Q: The target is a DUF3263 domain-containing protein from Rhodococcus: MMYSDDDAMLEFAKQWYPYGGGDDSDIFVEFGLPASAYFRRLAKLVEGSRGRRLSPEQIQGIRTVVRFRLARRQTAA

The starting binder is a nanobody, numbered sequentially along its chain: EVQLVESGGGLVQAGGSLRLSCAASGSIFGIFSSRWYRQAPGKQRELVASIGRNGNTLYVDSVKGRFTISRDNAENTLYLQMNSLKPEDTAVYYCWDMYLRMRNGNYWGQGTQVTVSS

Predicted complex (target, then binder):
């Protein structure tokens, strides 16, 4: 296995946090998850041991996008 | 740097079949999603099919039931099986991969031409 699911989720977040965190369809294709589930898991990953590999800028950027994407939950069907 | 090379295109009569291949020069498939796009003359490049790291597939409505995307990670190859071809499928077909996009930026190869005669 080149990447665990958790590692892949963080790598995806590193690329896409400056652009809103990734489209719902890309997240489904990549991870088999609705966007809310992906961002809930990402929130845990960024705060855990795997998050220690991220720069402070990346951590803050990912936290910001997680907050926005989870707040939009009331607008997603 | 890993490159993607499309092949398998050609001229085929309507109702015929083609199998496109996309060879990667390194072990990159299966990490993230891989996709096929196509571009007809005078049109924008459009998604045709995708396959995710978990094997989930997505097809645009116009090709559902006729095209099948598959991936052989051990052989570093992405495939598109195209059956019941129509003249509307005439385009240059491009493979694409999310892992490469994330590492190397978004780039397109030369593609492979598919021409479907009526």
């Amino acid at each position: 296995m080149m990447y665990s699911d958790d590692d892949a989720m963080l790598e995806f977040a590193k690329q896409w946090y400056p652009y809103g965190g990734g489209d719902d369809s890309d997240i489904f294709v990549e991870f088999g998850l609705p966007a809310s589930a992906y961002f809930r898991r990402l929130a845990k990953l960024v705060e855990g041991s795997r998050g220690r590999r991220l720069s402070p800028e990346q951590i803050q950027g990912i936290r910001t996008v997680v907050r926005f994407r989870l707040a939009r939950r009331q607008t997603a069907a | 740097e890993v490159q993607l090379v499309e092949s398998g295109g050609g001229l085929v009569q309507a109702g015929g079949s083609l199998r496109l291949s996309c060879a990667a020069s390194g072990s990159i498939f299966g990490i993230f999603s891989s996709r096929w796009y196509r571009q007809a003359p005078g049109k924008q490049r459009e998604l045709v099919a995708s396959i995710g790291r978990n094997g989930n597939t997505l097809y645009v409505d116009s090709v559902k039931g006729r095209f099948t995307i598959s991936r052989d990670n051990a052989e570093n190859t992405l495939y598109l099986q195209m059956n019941s071809l129509k003249p509307e499928d005439t385009a240059v077909y491009y493979c694409w991969d999310m892992y490469l996009r994330m590492r190397n930026g978004n780039y397109w190869g030369q593609g492979t031409q598919v021409t479907v005669s009526s």

How does it sit?

A: All structures and outcomes here come from computation, not experiment. The nanobody covers the target's N-terminal loop and neighboring helices. Its CDR1 reaches target Tyr3, Phe12, Asp26 and Glu30, its CDR2 meets target Tyr3, Asp5, Ala8 and Val29, and its CDR3 lies against target Phe12, Gln15 and Trp16. This design is our initial baseline.

Q: In the binder's CDR1, Ser33 hydrogen-bonds to target Glu30 through both backbone and side chain. What does serine 33 to tryptophan do?

A: Predicted binding is greatly reduced, and no reliable pose emerges. The indole is probably too bulky to preserve those bonds.

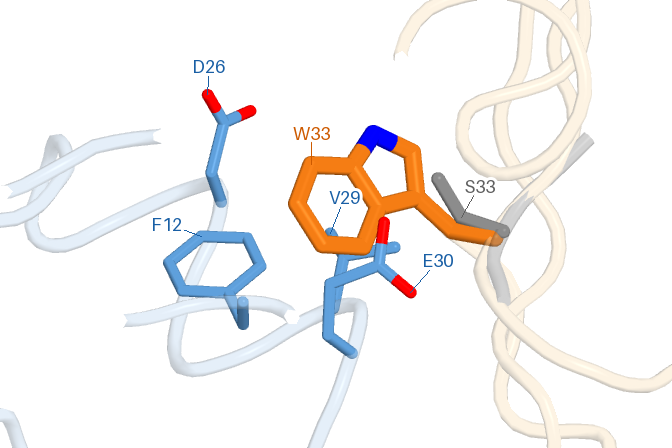
Serine 33 to tryptophan, overlaid on the baseline pose near target Glu30, with the old side chain gray, the new orange and target residues blue. Dashes in these pictures mark polar contacts in a single prediction; the discussion ignores those that don't recur across predictions.

Q: What about serine 50 to glycine, arginine 53 to lysine and arginine 101 to lysine together?

A: Binder Ser50 grazes target Val29, and binder Arg101 rests against target Trp16. Binder Arg53 forms a salt bridge with target Asp5, bonds to Tyr3's backbone and touches Ala8. The mutant scores below the baseline, with an uncertain pose. Lysine keeps arginine's charge but lacks its flat, multi-donor tip, which may matter, though the changes cannot be separated.

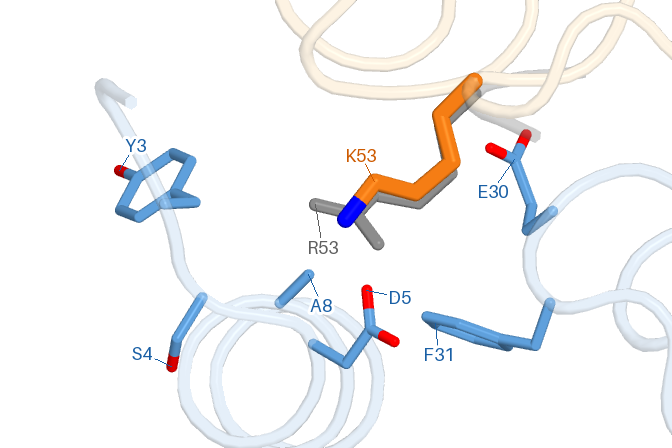
Arginine 53 to lysine, overlaid on the baseline pose near target Tyr3, Asp5 and Ala8.

Q: And serine 27 to threonine with arginine 53 to alanine?

A: Binder Ser27 has no lasting target contact, while Arg53 holds target Asp5. The pair is predicted to bind worse and cannot be placed reliably. Losing the salt bridge is the likelier cause.

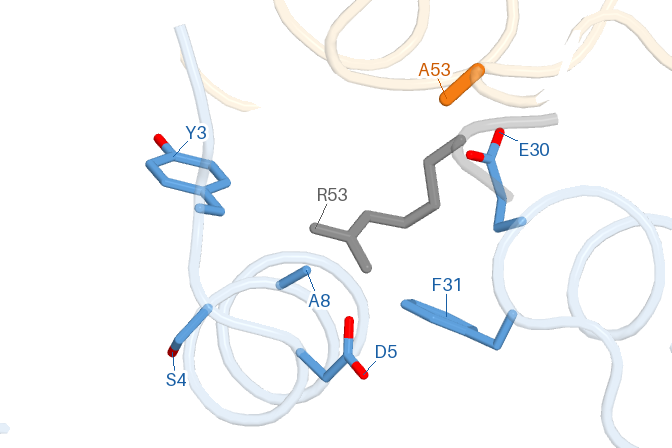
Arginine 53 to alanine, near target Tyr3, Asp5 and Ala8.

Q: Back at the binder's hydrogen bonds to target Glu30, how does serine 33 to glutamate fare?

A: Predicted affinity is much lower, with no dependable pose. A carboxylate here would probably repel target Glu30 instead of donating a bond.

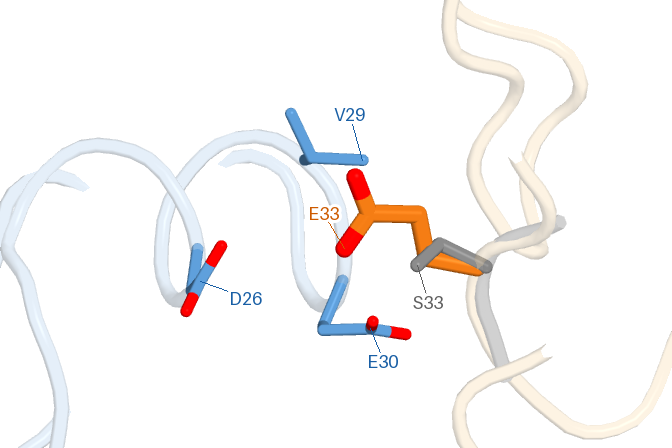
Serine 33 to glutamate, overlaid on the baseline pose near target Asp26, Val29 and Glu30.

Q: In CDR3, binder Arg101 leans on target Trp16. What about arginine 101 to proline?

A: That is computed to be strongly unfavorable, and the pose is unresolved. Proline cannot lie along an indole as arginine can, and it may distort the loop.

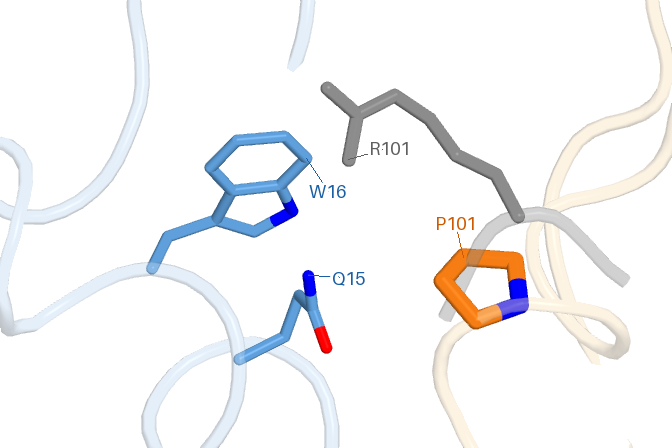
Arginine 101 to proline, near target Gln15 and Trp16.

Q: Binder Ile31 touches target Tyr3. What does isoleucine 31 to arginine do?

A: Predicted binding is improved, making this the baseline. Arg31 still touches target Tyr3, and binder Phe32 now also reaches target Glu11. A polar side chain may suit this loop, but the contacts offer little explanation.

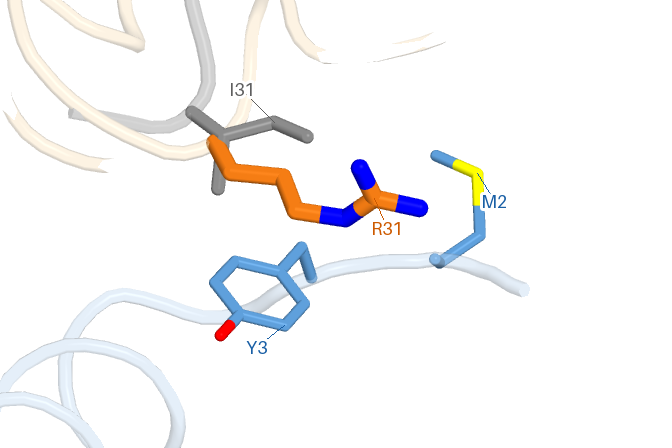
Isoleucine 31 to arginine, beside target Met2 and Tyr3.

Q: What about arginine 31 to threonine, serine 50 to alanine and glycine 52 to proline?

A: Binder Arg31 meets target Tyr3, Ser50 brushes target Val29, and Gly52 makes no consistent contact. The mutant scores far above the baseline, and all three changes carry forward. Thr31 and Ala50 keep those contacts, and Pro52 lightly touches target Val29 and Glu30. Binder Leu58 meets target Val29, while binder Phe32 and Met102 leave target Glu11. Proline may stiffen CDR2 helpfully, but no single change can take the credit.

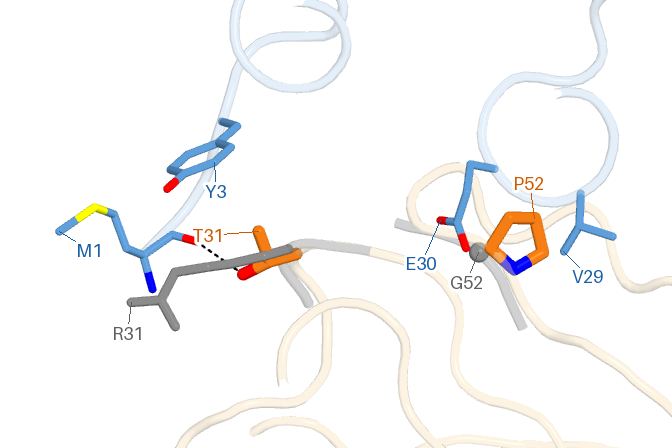
Arginine 31 to threonine and glycine 52 to proline, near target Tyr3, Val29 and Glu30.

Q: How do arginine 35 to tyrosine and arginine 53 to isoleucine fare?

A: In this baseline, binder Arg35 forms salt bridges with target Asp26 and Glu30, and Arg53 with target Asp5. The mutant is predicted to bind far worse and has no clear pose. Both positive charges are gone, probably leaving those acids without partners.

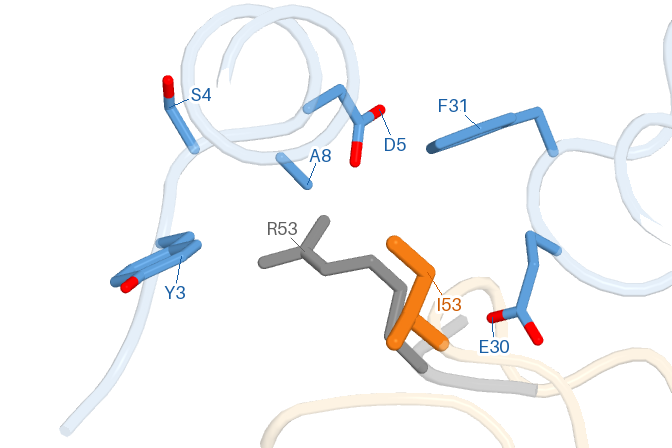
Arginine 53 to isoleucine, overlaid on the baseline pose near target Tyr3, Asp5 and Ala8.

Q: And threonine 31 to asparagine with tyrosine 99 to phenylalanine?

A: Binder Thr31 rests against target Tyr3, while Tyr99 has no steady partner. Predicted affinity is higher, so both changes join the baseline. Asn31 hydrogen-bonds to the backbone of target Met1 and Tyr3 and contacts Met2 and Tyr3. Phe99 skims target Tyr3, and binder Leu58 loses a contact with target Phe28. An amide pairs well with exposed backbone, a plausible reason, though Phe99 may contribute.

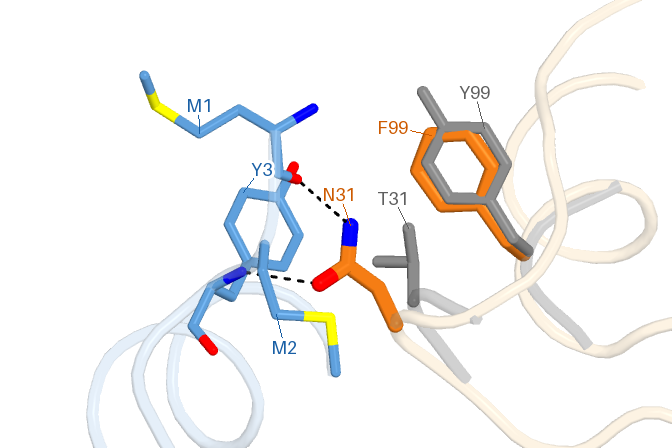
Threonine 31 to asparagine and tyrosine 99 to phenylalanine, near target Met1, Met2 and Tyr3.

Q: What about glycine 30 to serine, phenylalanine 32 to leucine and serine 33 to asparagine?

A: Binder Gly30 grazes target Met2, Phe32 nestles among target Tyr3, Ala8, Phe12 and Glu30, and Ser33 bonds to that glutamate. Predicted binding is sharply reduced, leaving no trustworthy pose. Leucine may underfill the ring's space and asparagine may crowd the glutamate, but neither is isolated.

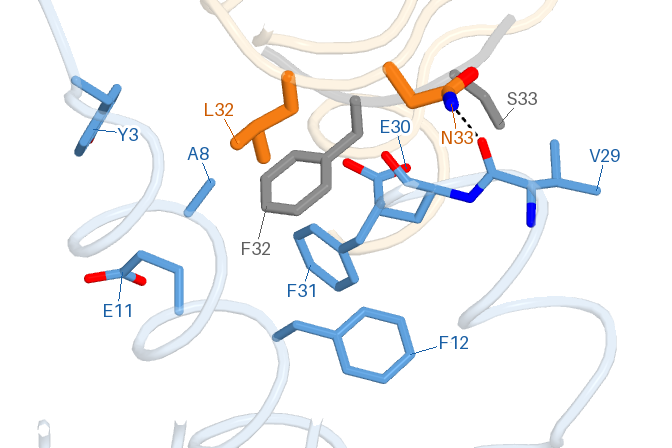
Phenylalanine 32 to leucine and serine 33 to asparagine, near target Tyr3, Ala8, Phe12 and Glu30.

Q: And arginine 35 to glutamate, proline 52 to lysine and phenylalanine 99 to tyrosine?

A: Binder Arg35 bridges target Asp26 and Glu30, Pro52 brushes target Val29 and Glu30, and Phe99 brushes target Tyr3. The combination is computed to be very unfavorable, and its placement is uncertain. Reversing a charge that faces two acids is the leading suspect.

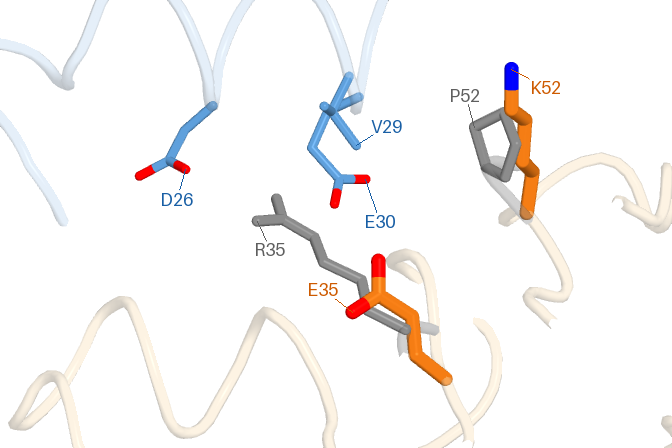
Arginine 35 to glutamate and proline 52 to lysine, near target Asp26, Val29 and Glu30.

Q: Binder Asn31 bonds to the backbone of target Met1 and Tyr3. What does asparagine 31 to valine do?

A: It scores below the baseline. Val31 touches only target Tyr3, which loses contact with binder Phe32 and gains one with binder Arg53. Valine's side chain cannot hydrogen-bond, which probably explains the drop.

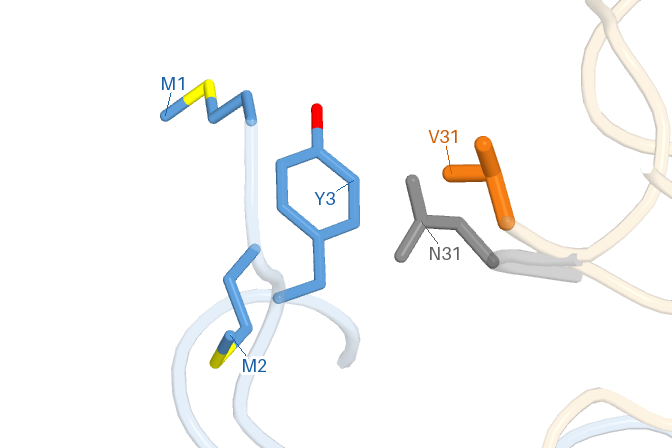
Asparagine 31 to valine, beside target Met1, Met2 and Tyr3.

Q: What about asparagine 31 to isoleucine with alanine 50 to serine?

A: Binder Asn31 holds the target's N-terminal backbone, and Ala50 just reaches target Val29. Predicted affinity is far lower, and no convincing pose appears. Isoleucine lacks the amide, and serine may be less suited to the neighboring valine.

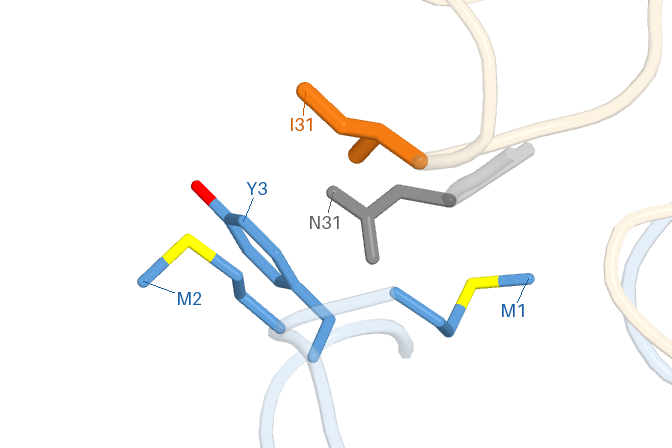
Asparagine 31 to isoleucine, beside target Met1, Met2 and Tyr3.

Q: How about asparagine 31 to glutamate with proline 52 to phenylalanine?

A: Binder Asn31 bonds to the target's backbone, and Pro52 sits at the edge of target Val29 and Glu30. This mutant is predicted to bind much worse, without a settled pose. Glutamate cannot donate hydrogen bonds as the amide can, and phenylalanine may crowd the target helix. Either could be responsible.

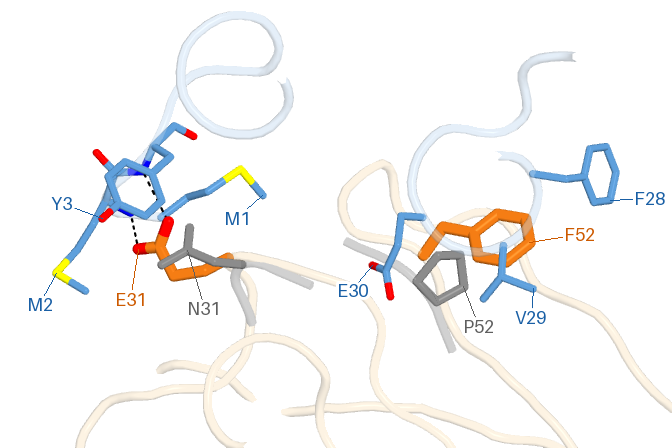
Asparagine 31 to glutamate and proline 52 to phenylalanine, near target Met1, Tyr3, Val29 and Glu30.

Q: And serine 33 to threonine with phenylalanine 99 to tyrosine?

A: Binder Ser33 bonds to target Glu30, and Phe99 skims target Tyr3. The mutant scores far below the baseline. Thr33 keeps both bonds and adds contact with target Val29, and Tyr99 still skims Tyr3, but binder Arg35 loses its salt bridge to target Glu30. The extra methyl may disturb that arrangement, although tyrosine could share the blame.

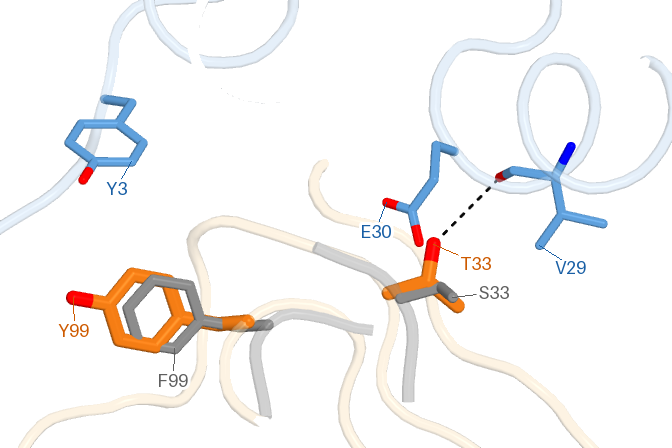
Serine 33 to threonine and phenylalanine 99 to tyrosine, near target Tyr3, Val29 and Glu30.

Q: What does asparagine 31 to isoleucine do alone, at those bonds to target Met1 and Tyr3?

A: Predicted binding is reduced. Ile31 touches target Tyr3 without the backbone bonds, and binder Phe32 loses that tyrosine, much as with valine. The drop is smaller than when serine 50 came along, suggesting that binder Ala50 helps.

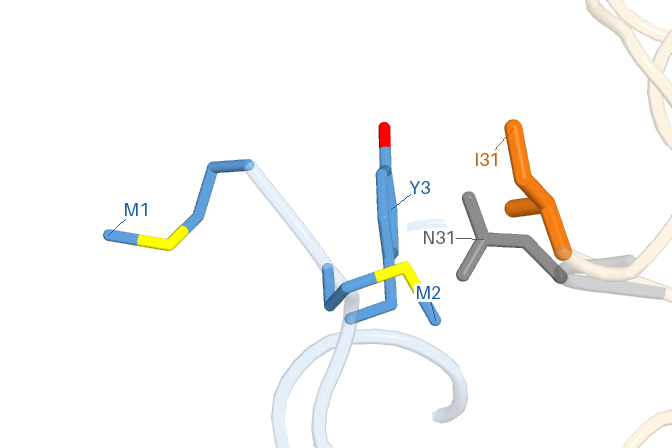
Asparagine 31 to isoleucine as a single change, beside target Met1, Met2 and Tyr3.

Q: Binder Arg53 engages target Tyr3, Asp5 and Ala8. What about arginine 53 to tryptophan?

A: It is computed to be highly unfavorable. Trp53 lies against target Tyr3, Ser4, Asp5 and Ala8 and hydrogen-bonds to Asp5, while binder Leu58 gains target Phe28. However, the salt bridge and the bond to Tyr3's backbone are gone, and binder Asn31 loses target Met2 and Tyr3. Broader contact apparently cannot replace those specific interactions.

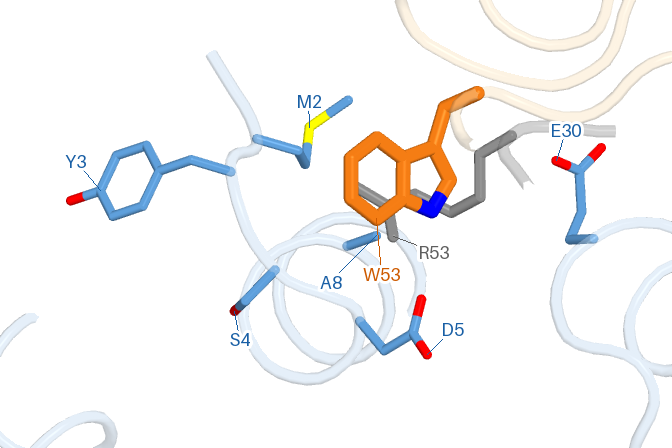
Arginine 53 to tryptophan, near target Tyr3, Ser4, Asp5 and Ala8.

Q: Binder Gly30 only brushes target Met2. How does glycine 30 to asparagine fare?

A: Predicted affinity is lower. Asn30 makes no lasting target contact, so the contacts explain little. Glycine may allow a loop shape that positions binder Asn31.

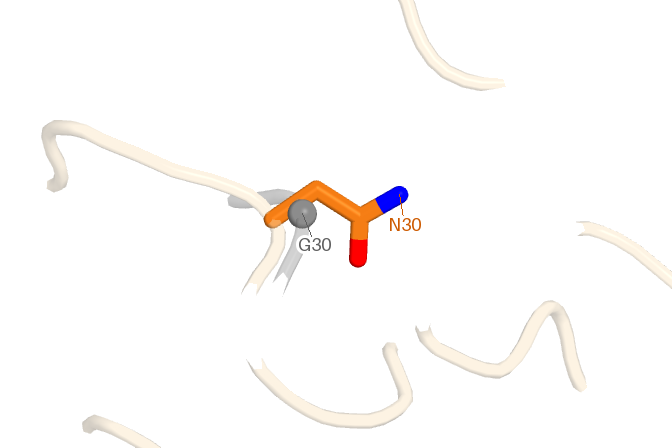
Glycine 30 to asparagine, with no target residue close enough to be drawn.

Q: Which design is best overall?

A: The baseline carrying isoleucine 31 to asparagine, serine 50 to alanine, glycine 52 to proline and tyrosine 99 to phenylalanine. It is predicted to bind far better than the start, with a confidently modelled interface.

Its sequence is: EVQLVESGGGLVQAGGSLRLSCAASGSIFGNFSSRWYRQAPGKQRELVAAIPRNGNTLYVDSVKGRFTISRDNAENTLYLQMNSLKPEDTAVYYCWDMFLRMRNGNYWGQGTQVTVSS

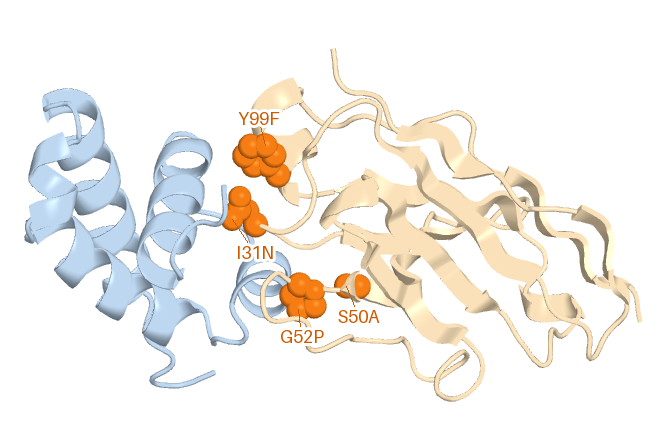
The whole final complex, with the target pale blue, the binder pale orange and side chains that differ from the start as orange spheres.

Q: What does this target want from a binder?

A: The predictions favor positive and hydrogen-bonding partners for its acids: binder Arg53 for target Asp5, binder Arg35 for target Asp26 and Glu30, and a small binder Ser33 for target Glu30. They favor an amide at binder position 31 for the target's N-terminal backbone, with Gly30 before it.

Around these, binder Phe32 fills the space between target Tyr3 and Phe12, while binder Met98, Arg101 and Met102 cover target Phe12, Gln15 and Trp16. Compact binder Ala50 and Pro52 appear to suit target Val29, though Pro52, Phe99, Phe32 and Arg35 are never varied alone.

On the binder, the predictions argue against bulk or negative charge at 33, valine or isoleucine at 31, proline at 101, and giving up the arginines that face the target's acids.